Mutations in a minibinder against a Hymenobacter DUF6970 protein

The target is a DUF6970 domain-containing protein from Hymenobacter.

Target sequence: MKRILYFLLAGAASSLVSACDEVDIAKNTPTCIRTQTEEFARSAACTTDNRTIGASVKEYRFQGQTVYVLDQGSCISDGSAQVISENCQRLGFLGGFAGNTIINGESFDKAEYQRTIWQK

Starting binder, the first template: MNKILKKFVEKILKVKITEKEAKEFVKELSKEFEDVVVYLKLYPNYQNAAIKYKKDGKKYVIGVNSFFDEYQLIDPENVSFSGSEPDIKIKV

The two are predicted to dock like this:
């Protein structure tokens, strides 16, 4: 009885919080980025805990444009972070075995972090 | 891109490569390229690679990530392997 009532209340609260879908994505995110973040969130394995940095999607300014970084997180050895434009065009990926830091001919160290749009 | 190299990359992207097949690809690539070295991480649902080779005195690196279904040619001067330990390293 009490567990059933708690579950129903928790379910209702989750529904209200999920007015923006199952995945909590920052406001004013381009539609195609929101769609890709939702797909990424369902497939990404890494969840943040004491020893793990979870998967994330972060917004940056880079080369005069807004770009998004889909990071697989620290639980995947040799993991990569895909970089896409605000129009969801693939720009390349960072990390991997090669430890790549270059996107479109320039070091991504020059990118300016704006915000995290989603974090697992 | 070289046809053997393209086929190798495509199999990695599809999560279909085995260590034995990778060794066979390295042997075939070594007939056309020098200094072929392949670094692999092979998981059931994820395969990642760095493919290094030399042609006509010039060095090349291809990074491959099956999770994103993506590969890219990387300037060897911008490459660092110090942060990663491969599960498998293959050379002739």
């Amino acid at each position: 009885m009490k567990r059933i009532l708690y579950f129903l209340l928790a379910g209702a609260a989750s529904s209200l919080v999920s007015a923006c879908d199952e995945v909590d994505i920052a406001k004013n995110t381009p539609t195609c980025i929101r769609t890709q973040t939702e797909e990424f969130a369902r497939s990404a394995a890494c969840t943040t805990d004491n020893r793990t940095i979870g998967a994330s999607v972060k917004e940056y300014r880079f080369q005069g444009q807004t770009v998004y970084v889909l990071d697989q997180g620290s639980c995947i050895s040799d993991g990569s972070a895909q970089v896409i434009s605000e129009n969801c065009q693939r720009l390349g990926f960072l990390g991997g075995f090669a430890g790549n830091t270059i996107i479109n001919g320039e070091s991504f160290d020059k990118a300016e972090y704006q915000r995290t749009i989603w974090q697992k | 891109m070289n046809k053997i190299l393209k086929k190798f990359v495509e199999k990695i992207l599809k999560v279909k490569i085995t260590e034995k097949e990778a060794k066979e690809f390295v042997k075939e690539l070594s007939k056309e390229f020098e200094d072929v070295v392949v670094y692999l991480k092979l998981y059931p649902n994820y395969q990642n690679a760095a493919i290094k080779y030399k042609k006509d005195g010039k060095k090349y690196v291809i990074g491959v990530n099956s999770f994103f279904d993506e590969y890219q040619l990387i300037d060897p001067e911008n490459v660092s392997f110090s942060g990663s330990e491969p599960d498998i390293k293959i050379k002739v």

All structures and binding changes described here are computational predictions, not experimental observations.

1. In which direction does mutating binder Glu85 to Lys shift affinity for the target? Prediction: neither direction; affinity likely stays about the same. Glu85 sits in a loop and only grazes target Phe97, which may be why reversing its charge matters little. The variant cannot be placed reliably on the target, so the lysine's contacts are unknown. The template keeps Glu85.

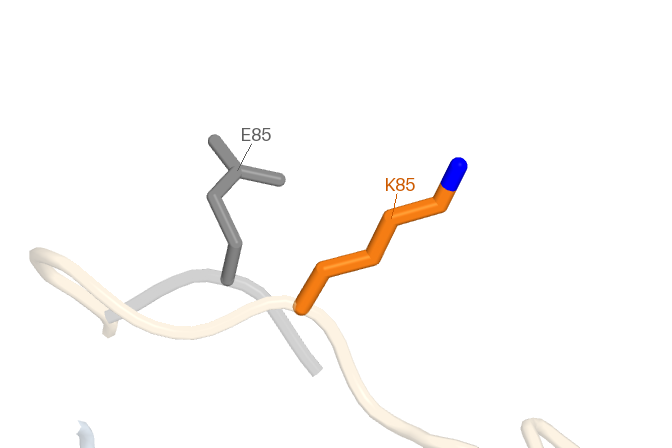
Binder Glu85 to Lys, with no target residue near enough to draw; close-ups show the old side chain in gray, the new one in orange and target residues in blue. Here and below, any dashes link polar atoms that lie close in one sampled model; the discussion ignores those that don't recur across predictions.

2. Does mutating binder Val64 to Tyr, Gln72 to Met and Glu85 to Tyr leave binding unchanged? Prediction: no, binding is expected to go down. Binder Gln72, in strand 4, rests against target Phe93 and hydrogen-bonds to its backbone, while Val64 in strand 3 and Glu85 only brush target Phe93 and Phe97, respectively. Methionine cannot replace that hydrogen bond, a plausible cost, but the new pose is uncertain and no one mutation can be blamed. The template stays as it is.

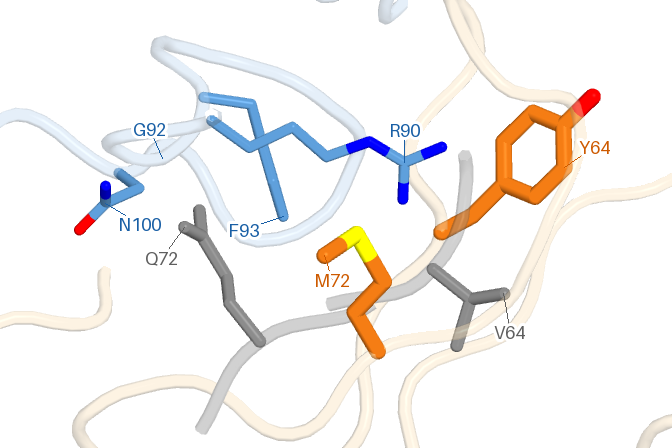
Binder Gln72 to Met and Val64 to Tyr, with target Arg90, Gly92, Phe93 and Asn100.

3. Could mutating binder Gly63 to Phe boost affinity for the target? Prediction: yes, it likely boosts binding. Gly63, in strand 3, has no side chain and hardly reaches target Phe93. The new ring lies against target Phe97 and Ala98, probably covering nonpolar surface that glycine leaves open. Elsewhere, binder Tyr43 gains hydrogen bonds to the backbone of target Ser77 and Asp78, and binder Phe68 meets target Phe93, while binder Glu70 and Pro86 lose their packing against target Gly92 and Phe97, respectively. Phe63 enters the template.

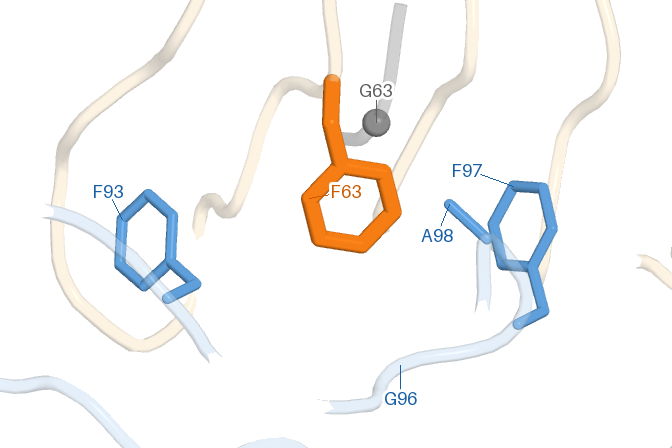
Binder Gly63 to Phe, with target Phe93, Gly96, Phe97 and Ala98.

4. Which way does mutating binder Val79 to Ala shift affinity? Prediction: upward; affinity likely rises. This loop valine leans on target Ala98, whereas the smaller alanine scarcely reaches it. The contacts do not explain why less packing would help. Ala79 is carried forward.

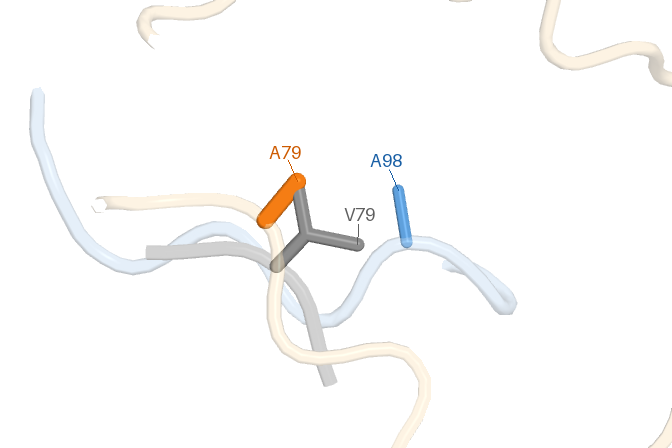
Binder Val79 to Ala, with target Ala98.

5. Does mutating binder Tyr43 to Asn leave binding unchanged? Prediction: no, modelled binding goes down sharply. From strand 1, Tyr43 lies against target Ile76 and hydrogen-bonds to the backbone of target Ser77 and Asp78. The variant has no dependable pose, but asparagine is probably too short and polar to supply both the reach and the nonpolar face of tyrosine. The template keeps Tyr43.

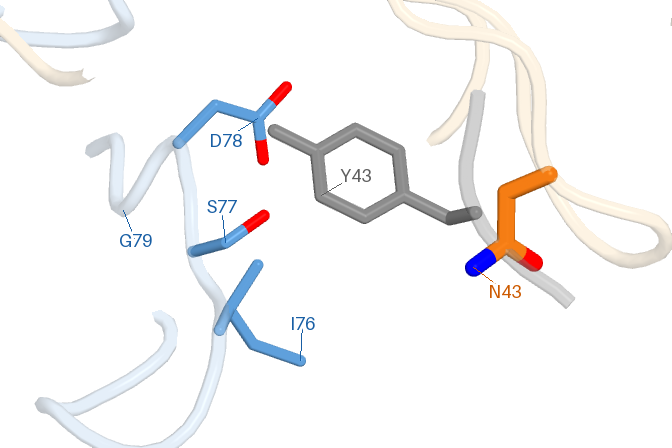
Binder Tyr43 to Asn, with target Ile76, Ser77, Asp78 and Gly79.

6. Could mutating binder Asn65 to His strengthen binding? Prediction: no, it likely reduces binding greatly. Asn65, in strand 3, hydrogen-bonds to target Ser80 while nestling against target Phe93. Histidine can also form hydrogen bonds, but its bulkier ring may not present them where the small amide does. Its actual contacts are unknown because the variant's placement is uncertain. Asn65 stays.

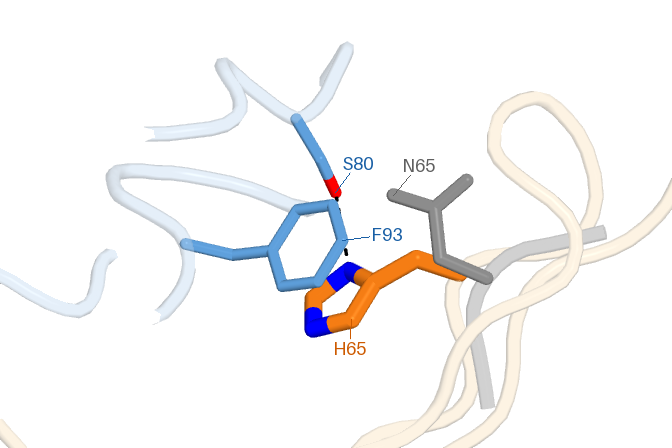
Binder Asn65 to His, with target Ser80 and Phe93.

7. In which direction does mutating binder Glu70 to Asp move affinity? Prediction: upward; affinity likely rises a great deal. In the template, Glu70 on strand 4 forms a salt bridge with target Arg90 and packs against both that arginine and target Phe93. Aspartate makes the same contacts, so they do not account for the gain. One possibility is that the shorter acid holds its charge in place with less flexibility to lose on binding. Asp70 joins the template.

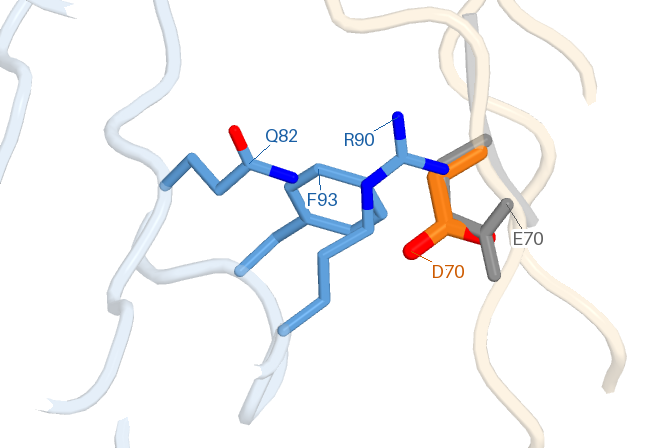
Binder Glu70 to Asp, with target Gln82, Arg90 and Phe93.

8. Does mutating binder Phe67 to Tyr, Ala79 to Val and Pro86 to Val leave binding unchanged? Prediction: no, binding is expected to go up. All three lie in loops. Tyr67 preserves the ring's packing against target Phe40 and Gln72, and its hydroxyl allows a hydrogen bond to target Ser43 where phenylalanine only packs. Val86 settles against target Phe97, which Pro86 merely skims, and the restored Val79, like the alanine it replaces, hardly meets target Ala98. Either new contact could help, but their effects cannot be separated. All three mutations pass into the template.

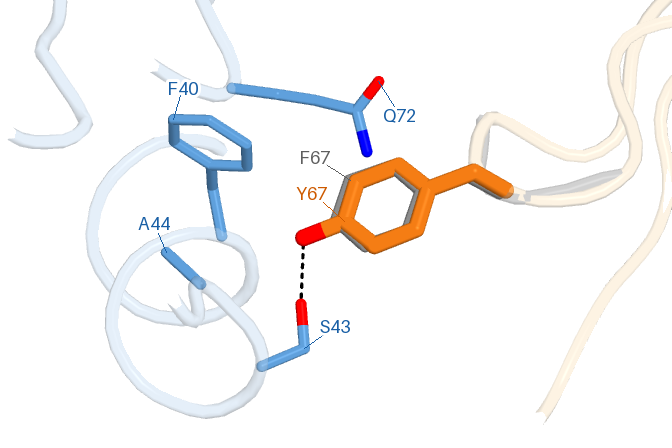
Binder Phe67 to Tyr, with target Phe40, Ser43, Ala44 and Gln72.

9. Could mutating binder Ala49 to Tyr boost affinity? Prediction: no, it likely reduces binding. At this strand 2 position, alanine and tyrosine alike make only glancing contact with target Phe97. Meanwhile, binder Lys41 loses its hydrogen bond to target Ser77, suggesting that the added bulk disturbs its surroundings without adding useful packing. The template keeps Ala49.

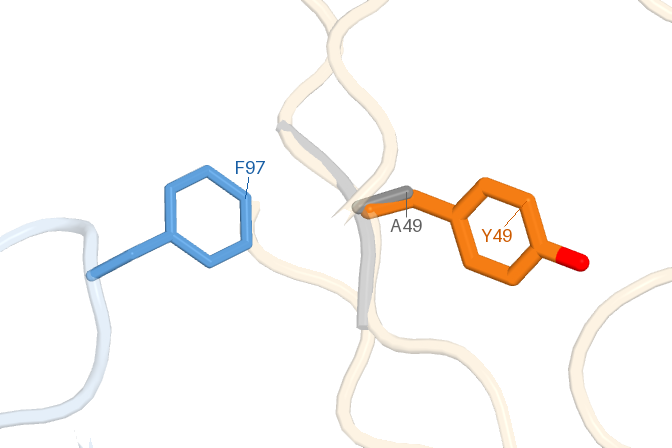
Binder Ala49 to Tyr, with target Phe97.

10. Which way does mutating binder Asn65 to Met shift affinity? Prediction: downward; affinity likely drops steeply. Methionine still touches target Ser80 and Phe93, and binder Phe63 gains contact with target Gly96, but the hydrogen bond to target Ser80 is gone. Together with the histidine result, this suggests that the site needs a compact, well-placed polar group and that packing cannot substitute. Asn65 remains in the template.

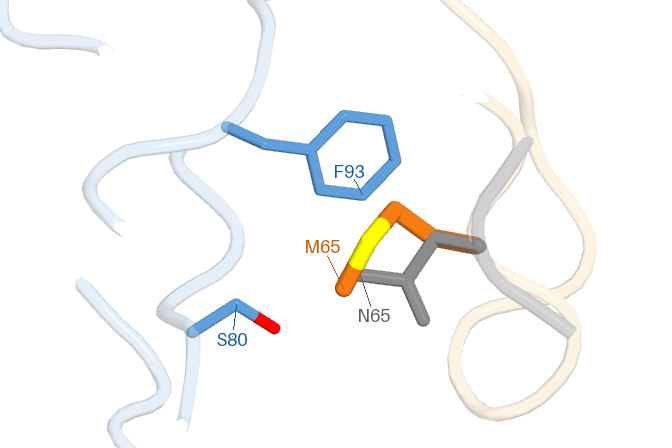
Binder Asn65 to Met, with target Ser80 and Phe93.

11. Does mutating binder Tyr46 to Gln, Asp70 to Ala and Ser80 to Ile leave binding unchanged? Prediction: no, computed binding falls by a wide margin. In the template, Tyr46 on strand 2 hydrogen-bonds to target Gln72, Asp70 pairs with target Arg90 and touches target Phe93, and the binder's loop residue Ser80 bonds backbone to backbone with target Ala98. Alanine cannot form a salt bridge, and glutamine lacks tyrosine's ring and reach, though isoleucine could in principle keep a backbone bond. With three changes and no trustworthy pose, the loss cannot be apportioned. None is retained.

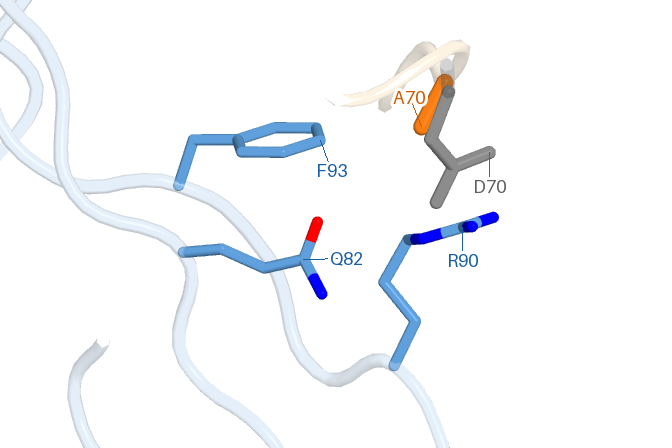
Binder Asp70 to Ala, with target Gln82, Arg90 and Phe93.

12. Could mutating binder Phe68 to Gly strengthen binding? Prediction: no, it likely weakens binding severely. This loop phenylalanine sits among target Phe40, Leu70, Gln72, Ala81, Gln82 and Phe93, a largely nonpolar patch well suited to an aromatic ring. The variant cannot be positioned with confidence, but glycine presumably leaves the patch uncovered and may also loosen the loop. The template keeps Phe68.

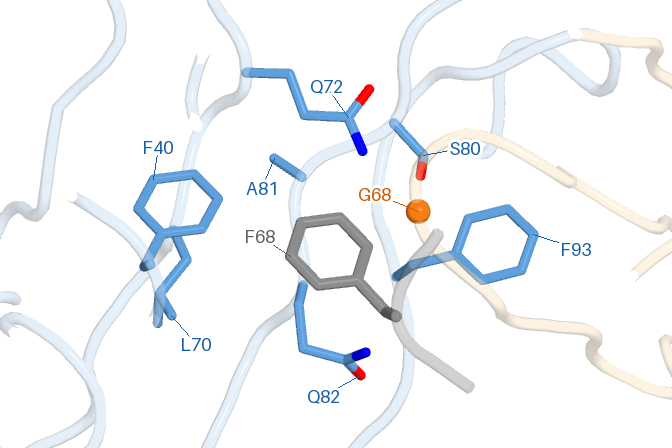
Binder Phe68 to Gly, with target Phe40, Leu70, Gln72, Ser80, Ala81, Gln82 and Phe93.

13. In which direction does mutating binder Ser84 to Asp shift affinity? Prediction: neither direction; affinity is likely about unchanged. Ser84, in a loop, touches target Phe97 and hydrogen-bonds to its backbone, whereas aspartate makes no lasting contact with the target. The serine's contacts therefore seem to contribute little, as can happen when water is an equally good hydrogen-bond partner. The template keeps Ser84.

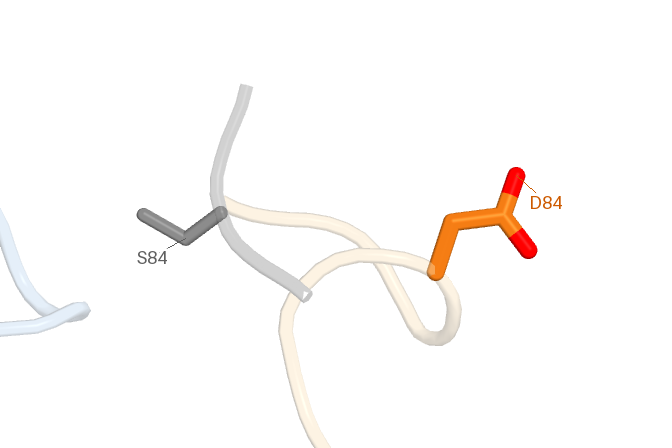
Binder Ser84 to Asp, with the old binder laid onto the new pose and no target residue near enough to draw.

14. Does mutating binder Tyr46 to Ile leave binding unchanged? Prediction: no, modelled binding goes down markedly. The tyrosine's hydrogen bond to target Gln72 disappears, and isoleucine finds no stable contact of its own. Binder Tyr43 also loses its packing against target Ile76 and its bond to the backbone of target Asp78. Tyr46 may thus both reach the target and brace its neighbour, jobs that a shorter, branched side chain does poorly. Tyr46 stays.

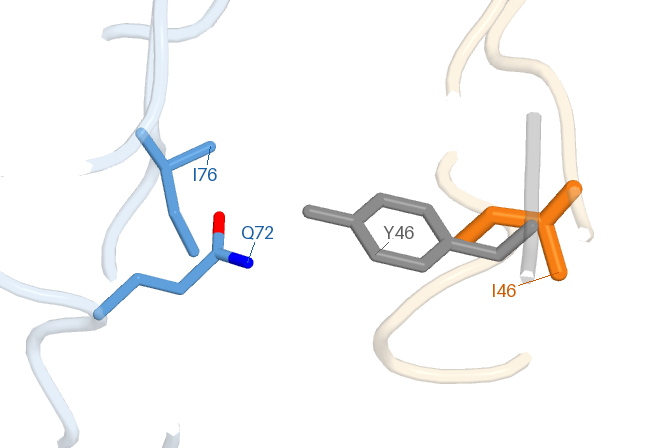
Binder Tyr46 to Ile, with target Gln72 and Ile76.

15. Could mutating binder Tyr43 to Arg boost affinity? Prediction: no, it likely reduces binding greatly. Arginine only brushes target Ile76 and Ser77, giving up the tyrosine's packing and its bonds to the target backbone. Binder Glu85 gains a hydrogen bond to target Ser77, but binder Tyr46 loses its own to target Gln72. Since short asparagine and long arginine both fare badly, this target loop appears to favor a rigid ring tipped with a hydroxyl. The template keeps Tyr43.

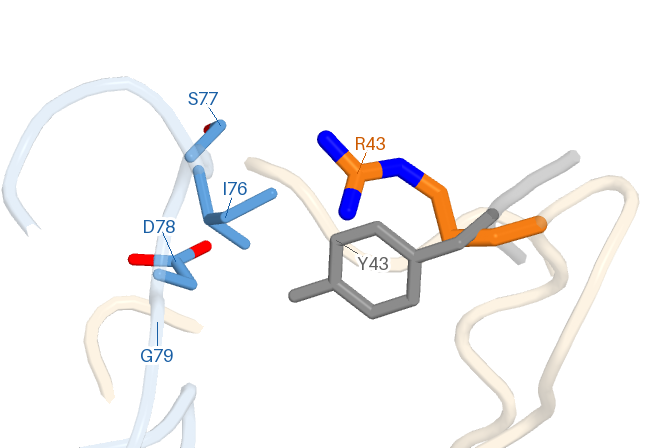
Binder Tyr43 to Arg, with target Ile76, Ser77, Asp78 and Gly79.

16. Which way does mutating binder Asn48 to His move affinity? Prediction: downward; affinity likely drops a great deal. Both side chains rest against target Phe97 from strand 2, so the contacts leave the loss unexplained. The larger ring may simply fit less comfortably. The template keeps Asn48.

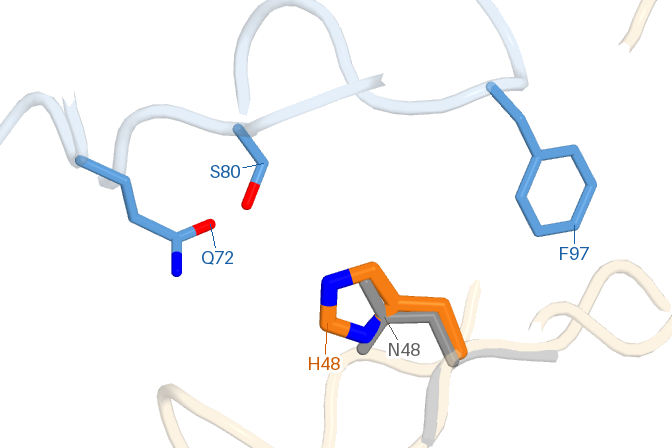
Binder Asn48 to His, with target Gln72, Ser80 and Phe97.

The best design in the series is the template from trial 8, predicted to bind far better than the start and modelled with a confident interface. It differs from the start by Gly63 to Phe, Phe67 to Tyr, Glu70 to Asp and Pro86 to Val, with position 79 back at valine.

Final binder sequence: MNKILKKFVEKILKVKITEKEAKEFVKELSKEFEDVVVYLKLYPNYQNAAIKYKKDGKKYVIFVNSYFDDYQLIDPENVSFSGSEVDIKIKV

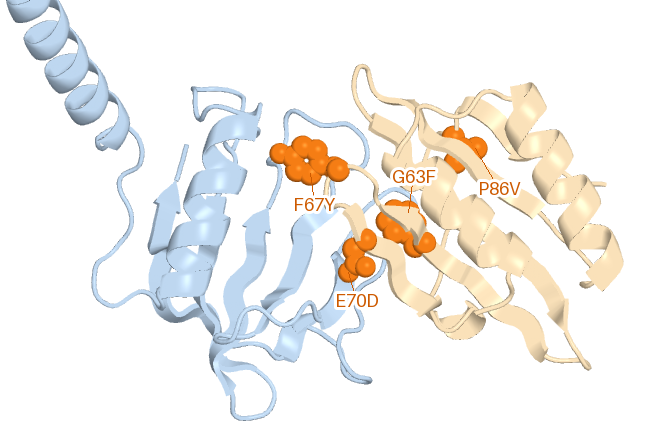
The whole final complex, with the target in pale blue, the binder in pale orange and the side chains that differ from the start as orange spheres.

Against this target, the predictions favor aromatic rings on two nonpolar patches. Binder Phe68 occupies the one around target Phe40, Leu70 and Phe93, with Tyr67 alongside bonding to target Ser43. Binder Phe63 covers target Phe97 and Ala98, and binder Tyr39, Ala50, Phe81 and Val86 also gather around that phenylalanine. Support for Tyr67 and Val86 comes only from a combined trial.

At the polar contacts, the predictions favor particular lengths and shapes. On the binder, these are tyrosine at 43 for the target loop from Ile76 to Asp78, tyrosine at 46 for target Gln72, asparagine at 65 for target Ser80, asparagine at 48 beside target Phe97, and aspartate rather than glutamate at 70 for target Arg90. Glutamine at binder position 72 is probably worth keeping for its bond to the backbone of target Phe93.

The predictions argue against stripping the ring from binder position 68, replacing Tyr43 or Tyr46, or putting larger side chains at 48, 49 or 65. Binder loop positions 79, 84 and 85 appear to leave more room for variation.